# Designing a minibinder against a baseplate assembly protein

Target, baseplate assembly protein (possibly a single domain of it): MTTRYTGMNPDGTGNLNDMEHLKQSVRDILTTPLASRVMRREYGSLVPDLIDEPMNNTTRLQCMSAAVIALTRWEPRIALDAIDVVWKAGGRAGVTLSGTVMQTMQNVELTITLRE

Starting binder: MSKEKMKEILDKLKELVESNEDDPDFIPVALSLGTHQLKKFMDSEEPSEEEAAELVKEFIEQFIEVQKEYRARLQ

Predicted starting complex, target first:
């Protein structure tokens, strides 16, 4: 029989919660319209305002720039390496990004749904 | 042709960031200015959708590299 501690927290907390928290932070930043929070009016990004514009390369440029700006300001735990805005049929939109988690130096790749 | 204009935009943004190296908020300003310049270029030259997508990708990737260099100097 192993000498593992039984009866300790059985729900498997730890690194999964940290990564999920990071993913949620990125999603919140990119999907929160500027000036929509009472206590932090600068929090968020211009992406929600831009994603409703026509799906062309000008809008893609503006969305990617807005995402870089917002993530640089509000999520310093990620050093961004690449970002792309992806449009799919039916008006769906998302962001794919890759970066490095500065505390662990682990690579991360995230896909965030902006509009279903 | 379009690479030459891209280089001009990135060189000007790099100079602006370097001239304001003590102000970390200047990076978003520089990116906004470069975004505006690239949009004006694409409106004027009317590149194909494929060419425009490549210009957008290249601009963002290069600006991210400028940002990384700047962050390393601040640490």
């Amino acid at each position: 029989m192993t000498t593992r501690y039984t009866g300790m927290n059985p729900d498997g907390t730890g690194n999964l919660n940290d990564m999920e928290h990071l993913k949620q932070s990125v999603r919140d930043i990119l999907t929160t319209p500027l000036a929509s929070r009472v206590m932090r009016r600068e929090y968020g990004s211009l992406v929600p305002d831009l994603i409703d514009e026509p799906m062309n390369n000008t809008t893609r440029l503006q969305c990617m720039s807005a995402a870089v700006i917002a993530l640089t300001r509000w999520e310093p735990r990620i050093a961004l390496d690449a970002i792309d805005v992806v449009w799919k049929a039916g008006g769906r939109a998302g962001v794919t990004l890759s970066g490095t988690v500065m505390q662990t130096m682990q690579n991360v790749e995230l896909t965030i749904t902006l509009r279903e | 042709m379009s690479k030459e204009k891209m280089k001009e935009i990135l060189d000007k943004l790099k100079e602006l960031v370097e001239s304001n190296e003590d102000d970390p908020d200047f990076i978003p300003v520089a990116l906004s200015l470069g975004t505006h310049q690239l949009k004006k270029f694409m409106d004027s030259e009317e590149p194909s959708e494929e060419e425009a997508a490549e210009l957008v990708k290249e601009f963002i990737e290069q600006f991210i590299e400028v940002q990384k260099e700047y962050r390393a100097r601040l640490q």

Every structure and every effect on binding described here was computed, and none was measured.

## The face of the target helix

The first step combined Leu38Val, Phe59Met and Arg71His, and predicted binding deteriorated sharply relative to the parent sequence, here the starting design. Binder Leu38 (helix 2) and Phe59 (helix 3) had both packed against target Leu61, while Arg71 only grazed target Thr72, Ile78 and Ala79. The variant could not be placed reliably. Trimming both partners of Leu61 may have left that hydrophobic side chain poorly covered.

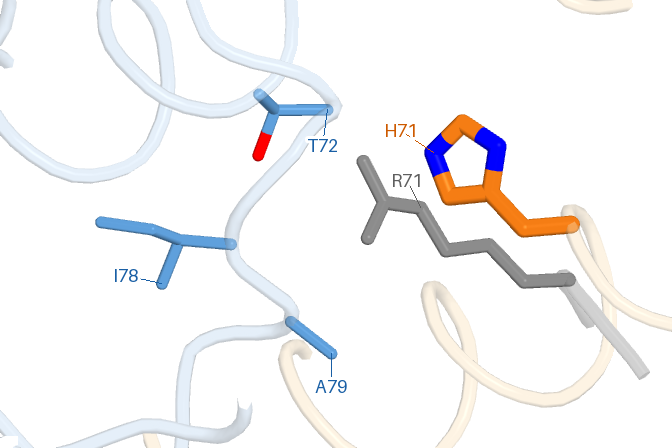
Arg71His overlaid on the parent pose near target Thr72, Ile78 and Ala79, with the old side chain gray, the new one orange and target residues blue. Dashes in these pictures mark polar contacts in a single prediction; the discussion ignores those that don't recur across predictions.

With Leu31Asn, Leu38Gln and Glu49Tyr, modelled binding suffered badly, and no dependable pose emerged. Binder Leu31, on helix 2, had lain against target Ser65, Val68 and Ile69, and Glu49 had made a backbone hydrogen bond with target Asn57. Replacing leucines with amides probably cost the most, since polar groups shed water with little compensation against a greasy surface.

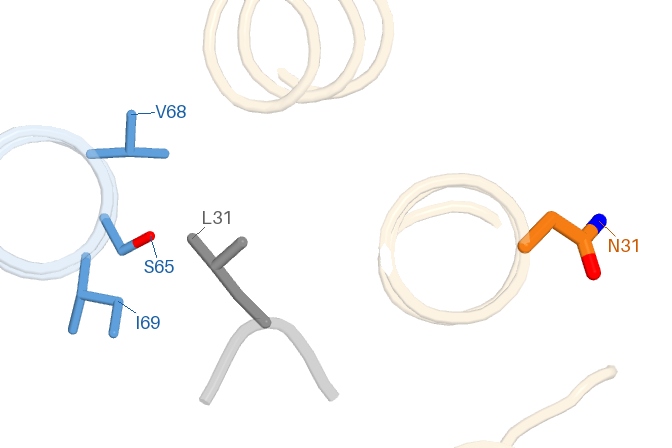
Leu31Asn overlaid on the parent pose beside target Ser65, Val68 and Ile69.

The Leu38Gln, Glu49Ser, Ile64Phe variant behaved as a severely compromised binder in the prediction. Binder Ile64, on helix 3, had packed on the target strand at Leu80, Asp81 and Ala82. A rigid ring might not fit there, but glutamine again faced target Leu61, and without a trustworthy complex these explanations could not be separated.

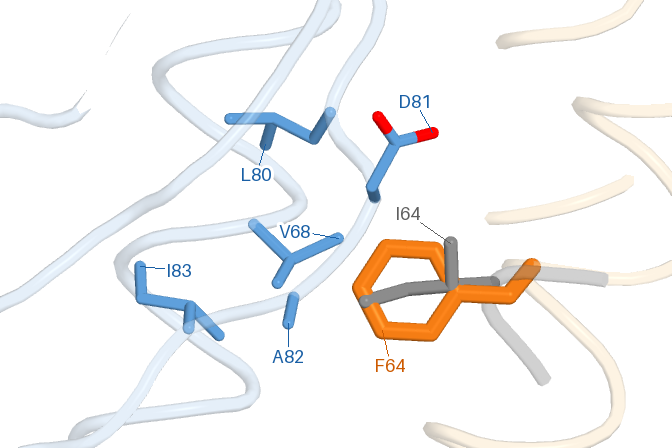
Ile64Phe with target Val68 and Leu80 to Ile83.

Following Ala53Thr and Phe59Trp, predicted binding was greatly reduced and the pose became uncertain. Binder Ala53 had only brushed target Asn57 and Arg60, making Phe59 the likelier culprit. Tryptophan remains aromatic, but its larger ring system may have overfilled the space beside target Leu61.

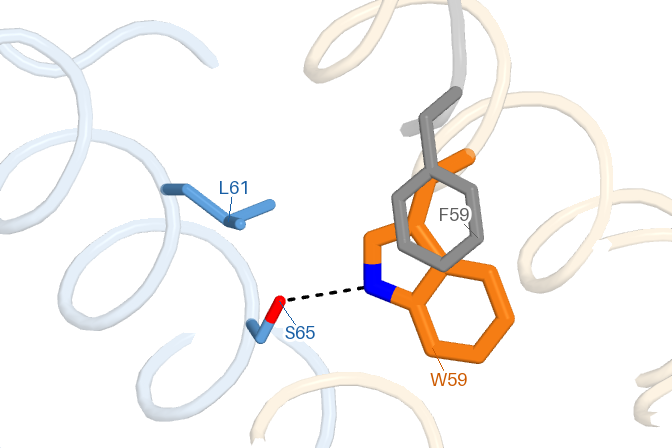
Phe59Trp with target Leu61 and Ser65.

Next came Leu31Tyr, Glu49Gln and Ala52Val, and computed binding fell far below that of the parent sequence. Binder Ala52, early in helix 3, had sat against target Asn57, and Leu31 against Val68 and Ile69. No clear placement was found, though added bulk at either site could have held the helices apart.

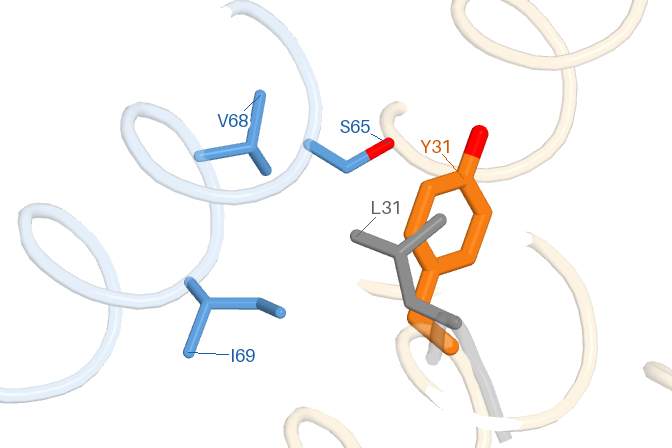
Leu31Tyr with target Ser65, Val68 and Ile69.

As for Asp43Asn with Phe59Tyr, predicted binding suffered heavily, leaving no credible pose. Binder Asp43, on helix 2, had hardly reached target Thr58. Tyrosine adds only a hydroxyl to phenylalanine, but burying that group near target Leu61 without a hydrogen-bond partner could be expensive. The lost Asp43 charge could also have contributed.

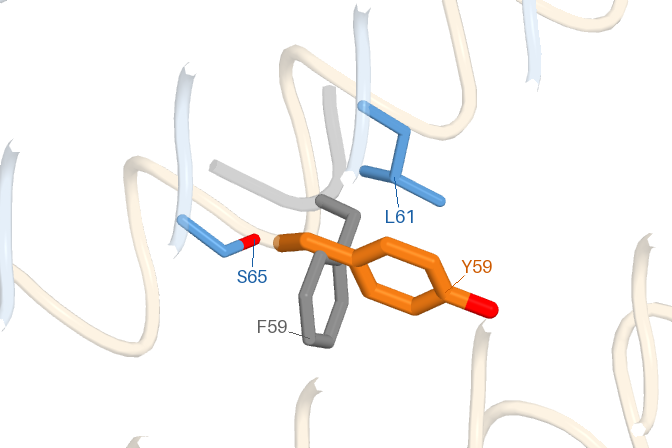
Phe59Tyr with target Leu61 and Ser65.

## Between the target helix and the neighbouring strand

The variant carrying Ala53Leu and Ile60Glu was modelled as a much poorer binder, with no settled position on the target. Binder Ile60, midway along helix 3, had packed on target Met64, whereas Ala53 was peripheral. A carboxylate is an unfavourable partner for methionine, so the glutamate was the more plausible cause.

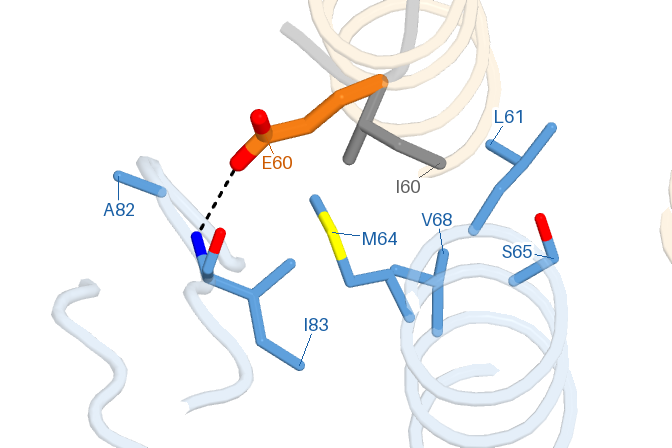
Ile60Glu with target Leu61, Met64, Ser65, Val68, Ala82 and Ile83.

After Pro28Tyr, Leu38Val and Ile60His, expected binding was reduced. These substitutions altered binder residues that had rested on target Ile69, Leu61 and Met64, respectively. Valine has less reach than leucine, and histidine is more polar than isoleucine. Either could have loosened the packing, although the pose was too uncertain to tell.

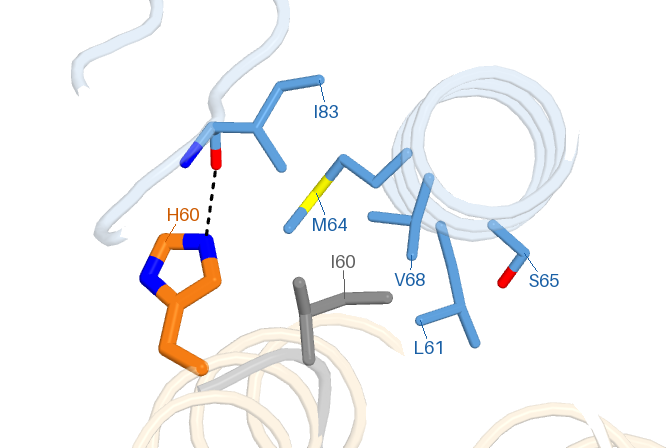
Ile60His with target Leu61, Met64, Ser65, Val68 and Ile83.

For Ala52Glu with Lys68Leu, predicted binding deteriorated steeply, and the complex was poorly defined. Binder Lys68, on helix 3, had packed against target Asp81 and formed a salt bridge with it, which leucine cannot do. Glutamate also introduced bulk and charge where Ala52 had met target Asn57.

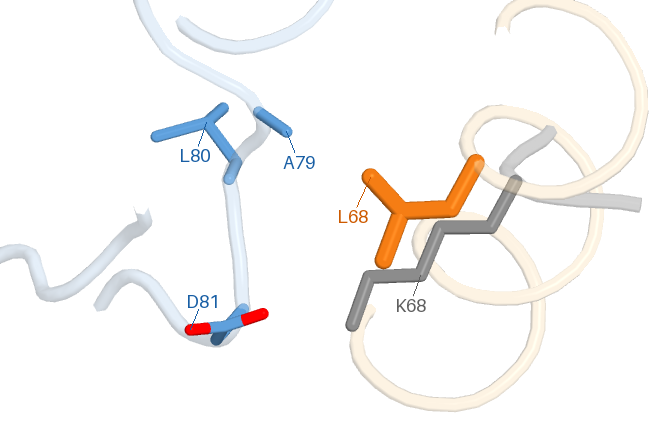
Lys68Leu with target Ala79, Leu80 and Asp81.

## Around target Leu61, Met64 and Val68

When Leu31Tyr was paired with Phe59Ile, modelled binding suffered greatly, again without a reliable pose. Isoleucine kept a hydrophobic group opposite target Leu61 but gave up the flat ring, so shape may matter as well as greasiness. Because tyrosine had also displaced the leucine on target Val68 and Ile69, neither substitution could be blamed alone.

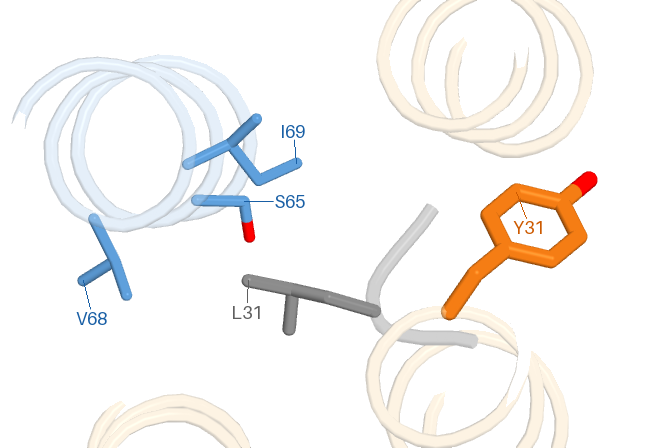
Leu31Tyr with target Ser65, Val68 and Ile69.

The Leu38Met, Ala72Glu variant behaved as an improved binder in the prediction and became the parent sequence. Binder Met38 packed on target Leu61 as leucine had, while binder position 72 made no steady contact before or after. Elsewhere, binder Lys39 gained packing on target Gln62, and Phe63 on Ser65 and Ile69. Binder Pro28 left target Ile69, and Leu31 left Ser65 and Val68. Flexible methionine may have let the helices settle differently while keeping Leu61 covered, but its effect was not isolated from that of Glu72.

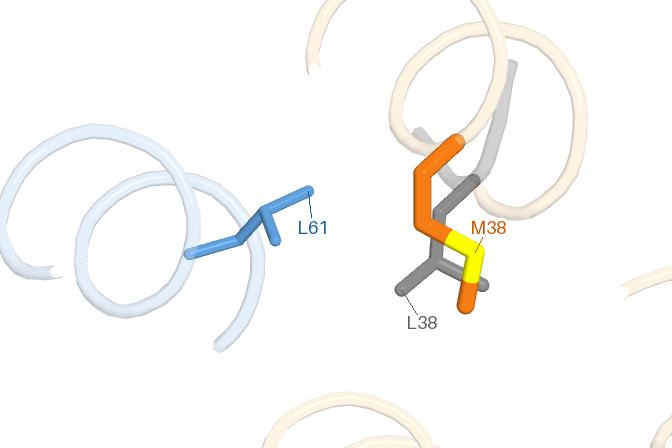
Leu38Met with target Leu61.

Following Met38Gly, Ile60Phe and Lys68Asn, computed binding was drastically reduced, and no convincing pose remained. Glycine removed the side chain covering target Leu61 and tends to destabilize helices. Phenylalanine put a ring where Ile60 had fitted against target Met64 and Ser65, and asparagine could not maintain the salt bridge to target Asp81. Any of these might have been enough.

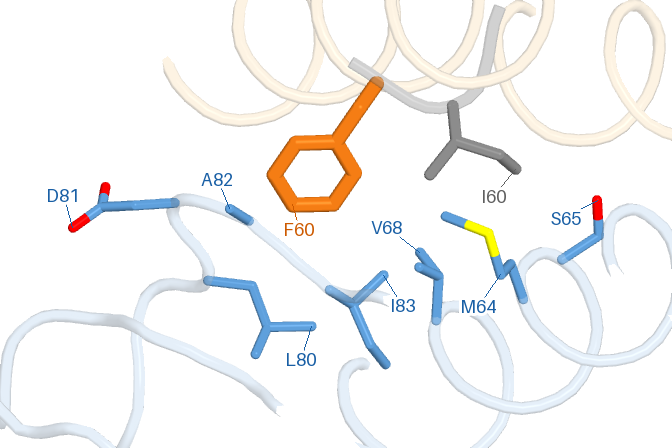
Ile60Phe with target Met64, Ser65, Val68 and Leu80 to Ile83.

With Leu31Pro, Met38Val and Ile60Lys, predicted binding deteriorated relative to the parent sequence, and the binder adopted a different pose. Binder Pro31 packed on target Thr72 instead of Ile69, while Val38 lost Leu61 and only skimmed Ser65. Binder Lys60 still touched target Met64 and formed a salt bridge with Asp84, but lay close to the like charge of Arg60. The new ion pair apparently could not offset that repulsion, the lost packing and any strain from a helical proline.

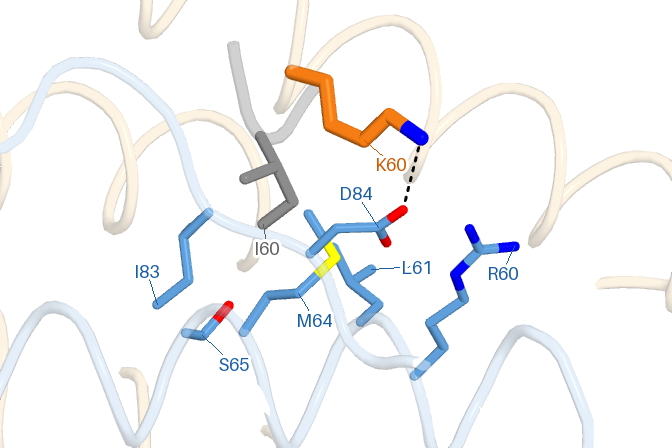
Ile60Lys with target Arg60, Leu61, Met64, Ser65, Ile83 and Asp84.

In the case of Val56Ser and Phe59Val, expected binding suffered severely, and the binder had no well-defined placement. Binder Val56 had packed on target Asn57 and Leu61, with Phe59 meeting Leu61 from the next helical turn. Shrinking both, and making one polar, probably stripped away much of that hydrophobic cover.

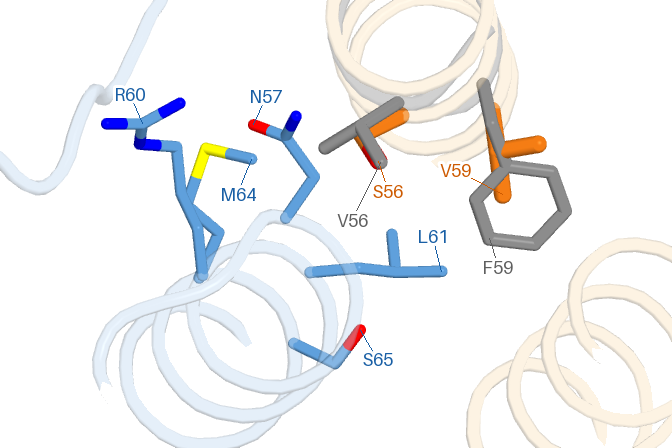
Val56Ser and Phe59Val with target Asn57, Arg60, Leu61, Met64 and Ser65.

The variant with Ala53Glu, Ile60Met and Phe63Leu was predicted to be a better binder, and all three substitutions were carried forward. Binder Glu53 stayed at the fringe of target Asn57, and Met60 kept the packing on Met64 and Ser65. Binder Leu63 retained target Ser65 and Val68 but no longer reached Ile69. Binder Ile27, Pro28 and Leu31 gained packing on target Thr72, while Ile64 lost Val68 and Gln67 lost its hydrogen bond to Thr72. A flexible residue at 60 and a smaller one at 63 may together have allowed a closer fit.

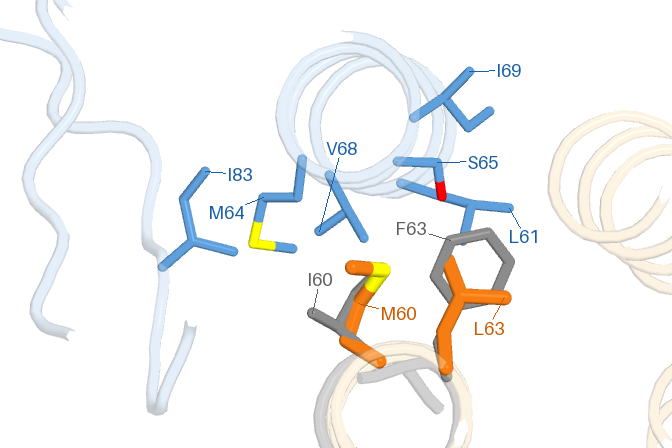
Ile60Met and Phe63Leu with target Leu61, Met64, Ser65, Val68, Ile69 and Ile83.

## The two ends of the interface and the Val68 patch

After Lys39His, Asp43Tyr and Leu63Tyr, modelled binding was strongly reduced, with no dependable pose. Binder Lys39 had lain along target Thr58 and Gln62, and Asp43 had been marginal. Since phenylalanine had been accommodated at binder position 63, any penalty from tyrosine there may have come from its hydroxyl near target Val68, or from the readjusted packing.

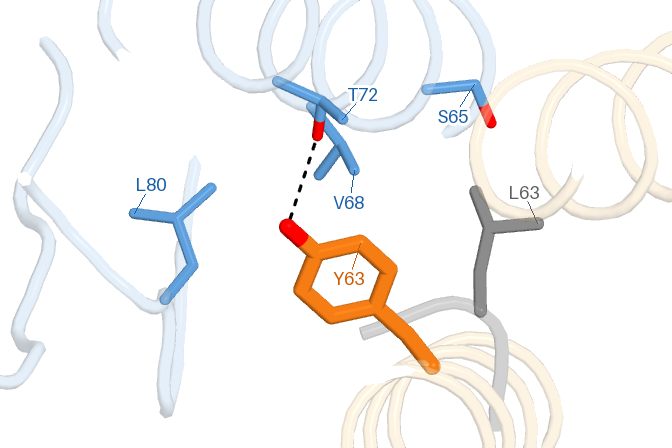
Leu63Tyr with target Ser65, Val68, Thr72 and Leu80.

With Glu53His and Arg71Ile, predicted binding improved, giving a new parent sequence. Binder His53 only brushed target Asn57 and Arg60. By this stage, binder Arg71 had been hydrogen bonding to the backbone of target Leu71, Thr72, Glu75, Pro76 and Ile78, and packing on Thr72, Pro76, Ala79 and Met102. Ile71 kept just the packing on Pro76 and Ala79.

Elsewhere, binder Asp25 gained a salt bridge with target Arg73, Lys68 packed on Asp81, and Glu72 reached Met102, although Pro28 left Thr72. Arginine's hydrogen bonds may not have repaid the cost of burying its charge, but His53 arrived in the same step, so the credit could not be assigned.

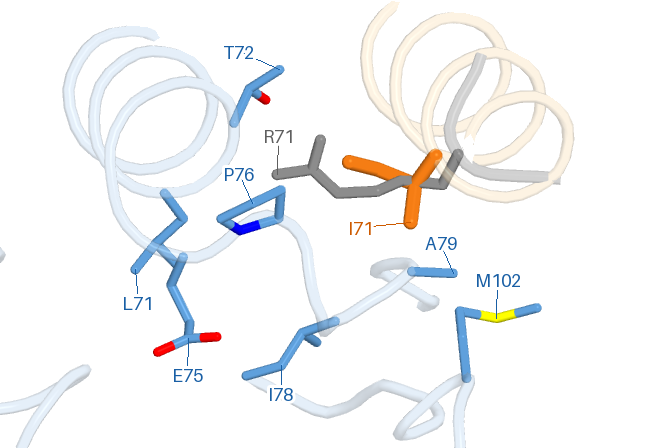
Arg71Ile with target Leu71, Thr72, Glu75, Pro76, Ile78, Ala79 and Met102.

For Leu31Phe together with Leu63Met, computed binding suffered greatly. Binder Phe31 packed on target Val68 and Ile69 instead of Ile69 and Thr72, and Met63 held no steady contact where leucine had met Ser65 and Val68. The binder's Asp25 and Pro28 lost target Arg73, and Met38 lost Leu61. New contacts from binder Thr35, Glu49 and His53 to target Gln62, Asn57 and Arg60, respectively, did not make up for this. The larger ring may have levered helix 2 out of position.

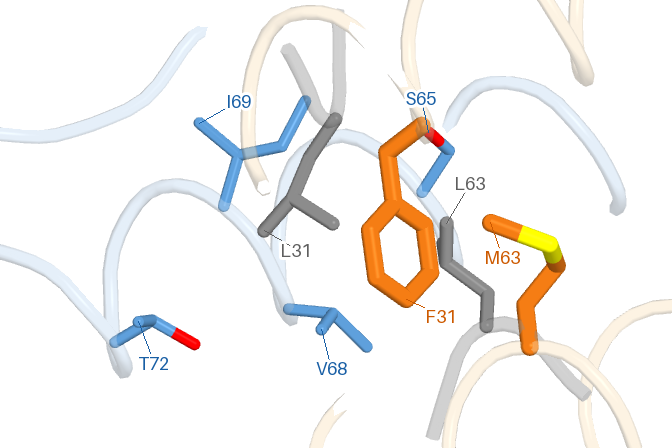
Leu31Phe and Leu63Met with target Ser65, Val68, Ile69 and Thr72.

## What this target wants from a binder

The best design was the one produced by Glu53His and Arg71Ile: MSKEKMKEILDKLKELVESNEDDPDFIPVALSLGTHQMKKFMDSEEPSEEEAHELVKEFMEQLIEVQKEYIERLQ

It differed from the start by Leu38Met, Ala53His, Ile60Met, Phe63Leu, Arg71Ile and Ala72Glu. Its predicted binding was far better, and its interface was modelled with confidence.

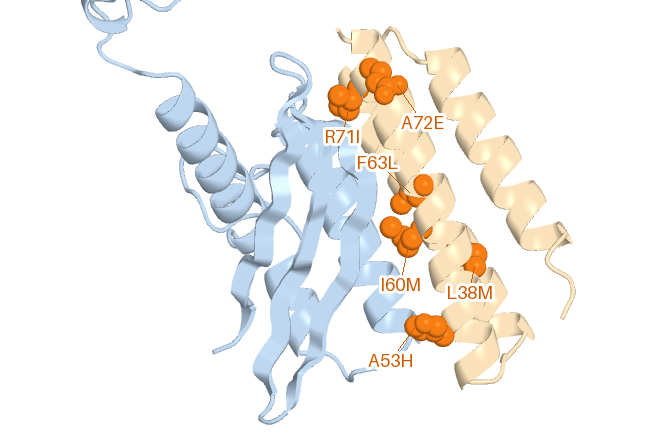
The whole final complex, with the target pale blue, the binder pale orange and side chains that differ from the start as orange spheres.

The predictions favored well-fitted hydrophobic side chains along the target helix. Binder Met38, Val56 and Phe59 covered target Leu61, Met60 met Met64, Leu63 met Val68, and Leu31 lay on Ile69 and Thr72. On the adjoining strand and loop, binder Ile64 packed on target Leu80 to Ile83, and Ile71 on Pro76 and Ala79.

Polar residues were favored where they had partners. Binder Asp25 paired with target Arg73, and Lys68 with Asp81. Binder Thr35 hydrogen bonded to target Ser65, and Gln67 to the backbone of Ile78 and Leu80.

The predictions argued against short or polar residues at binder position 38, charges or rings at 60, added bulk at 52, and removing the charge at 68. Every variant that replaced binder Leu31 or Phe59 also fared worse. Because substitutions always came in groups, these preferences are inferences from recurring patterns.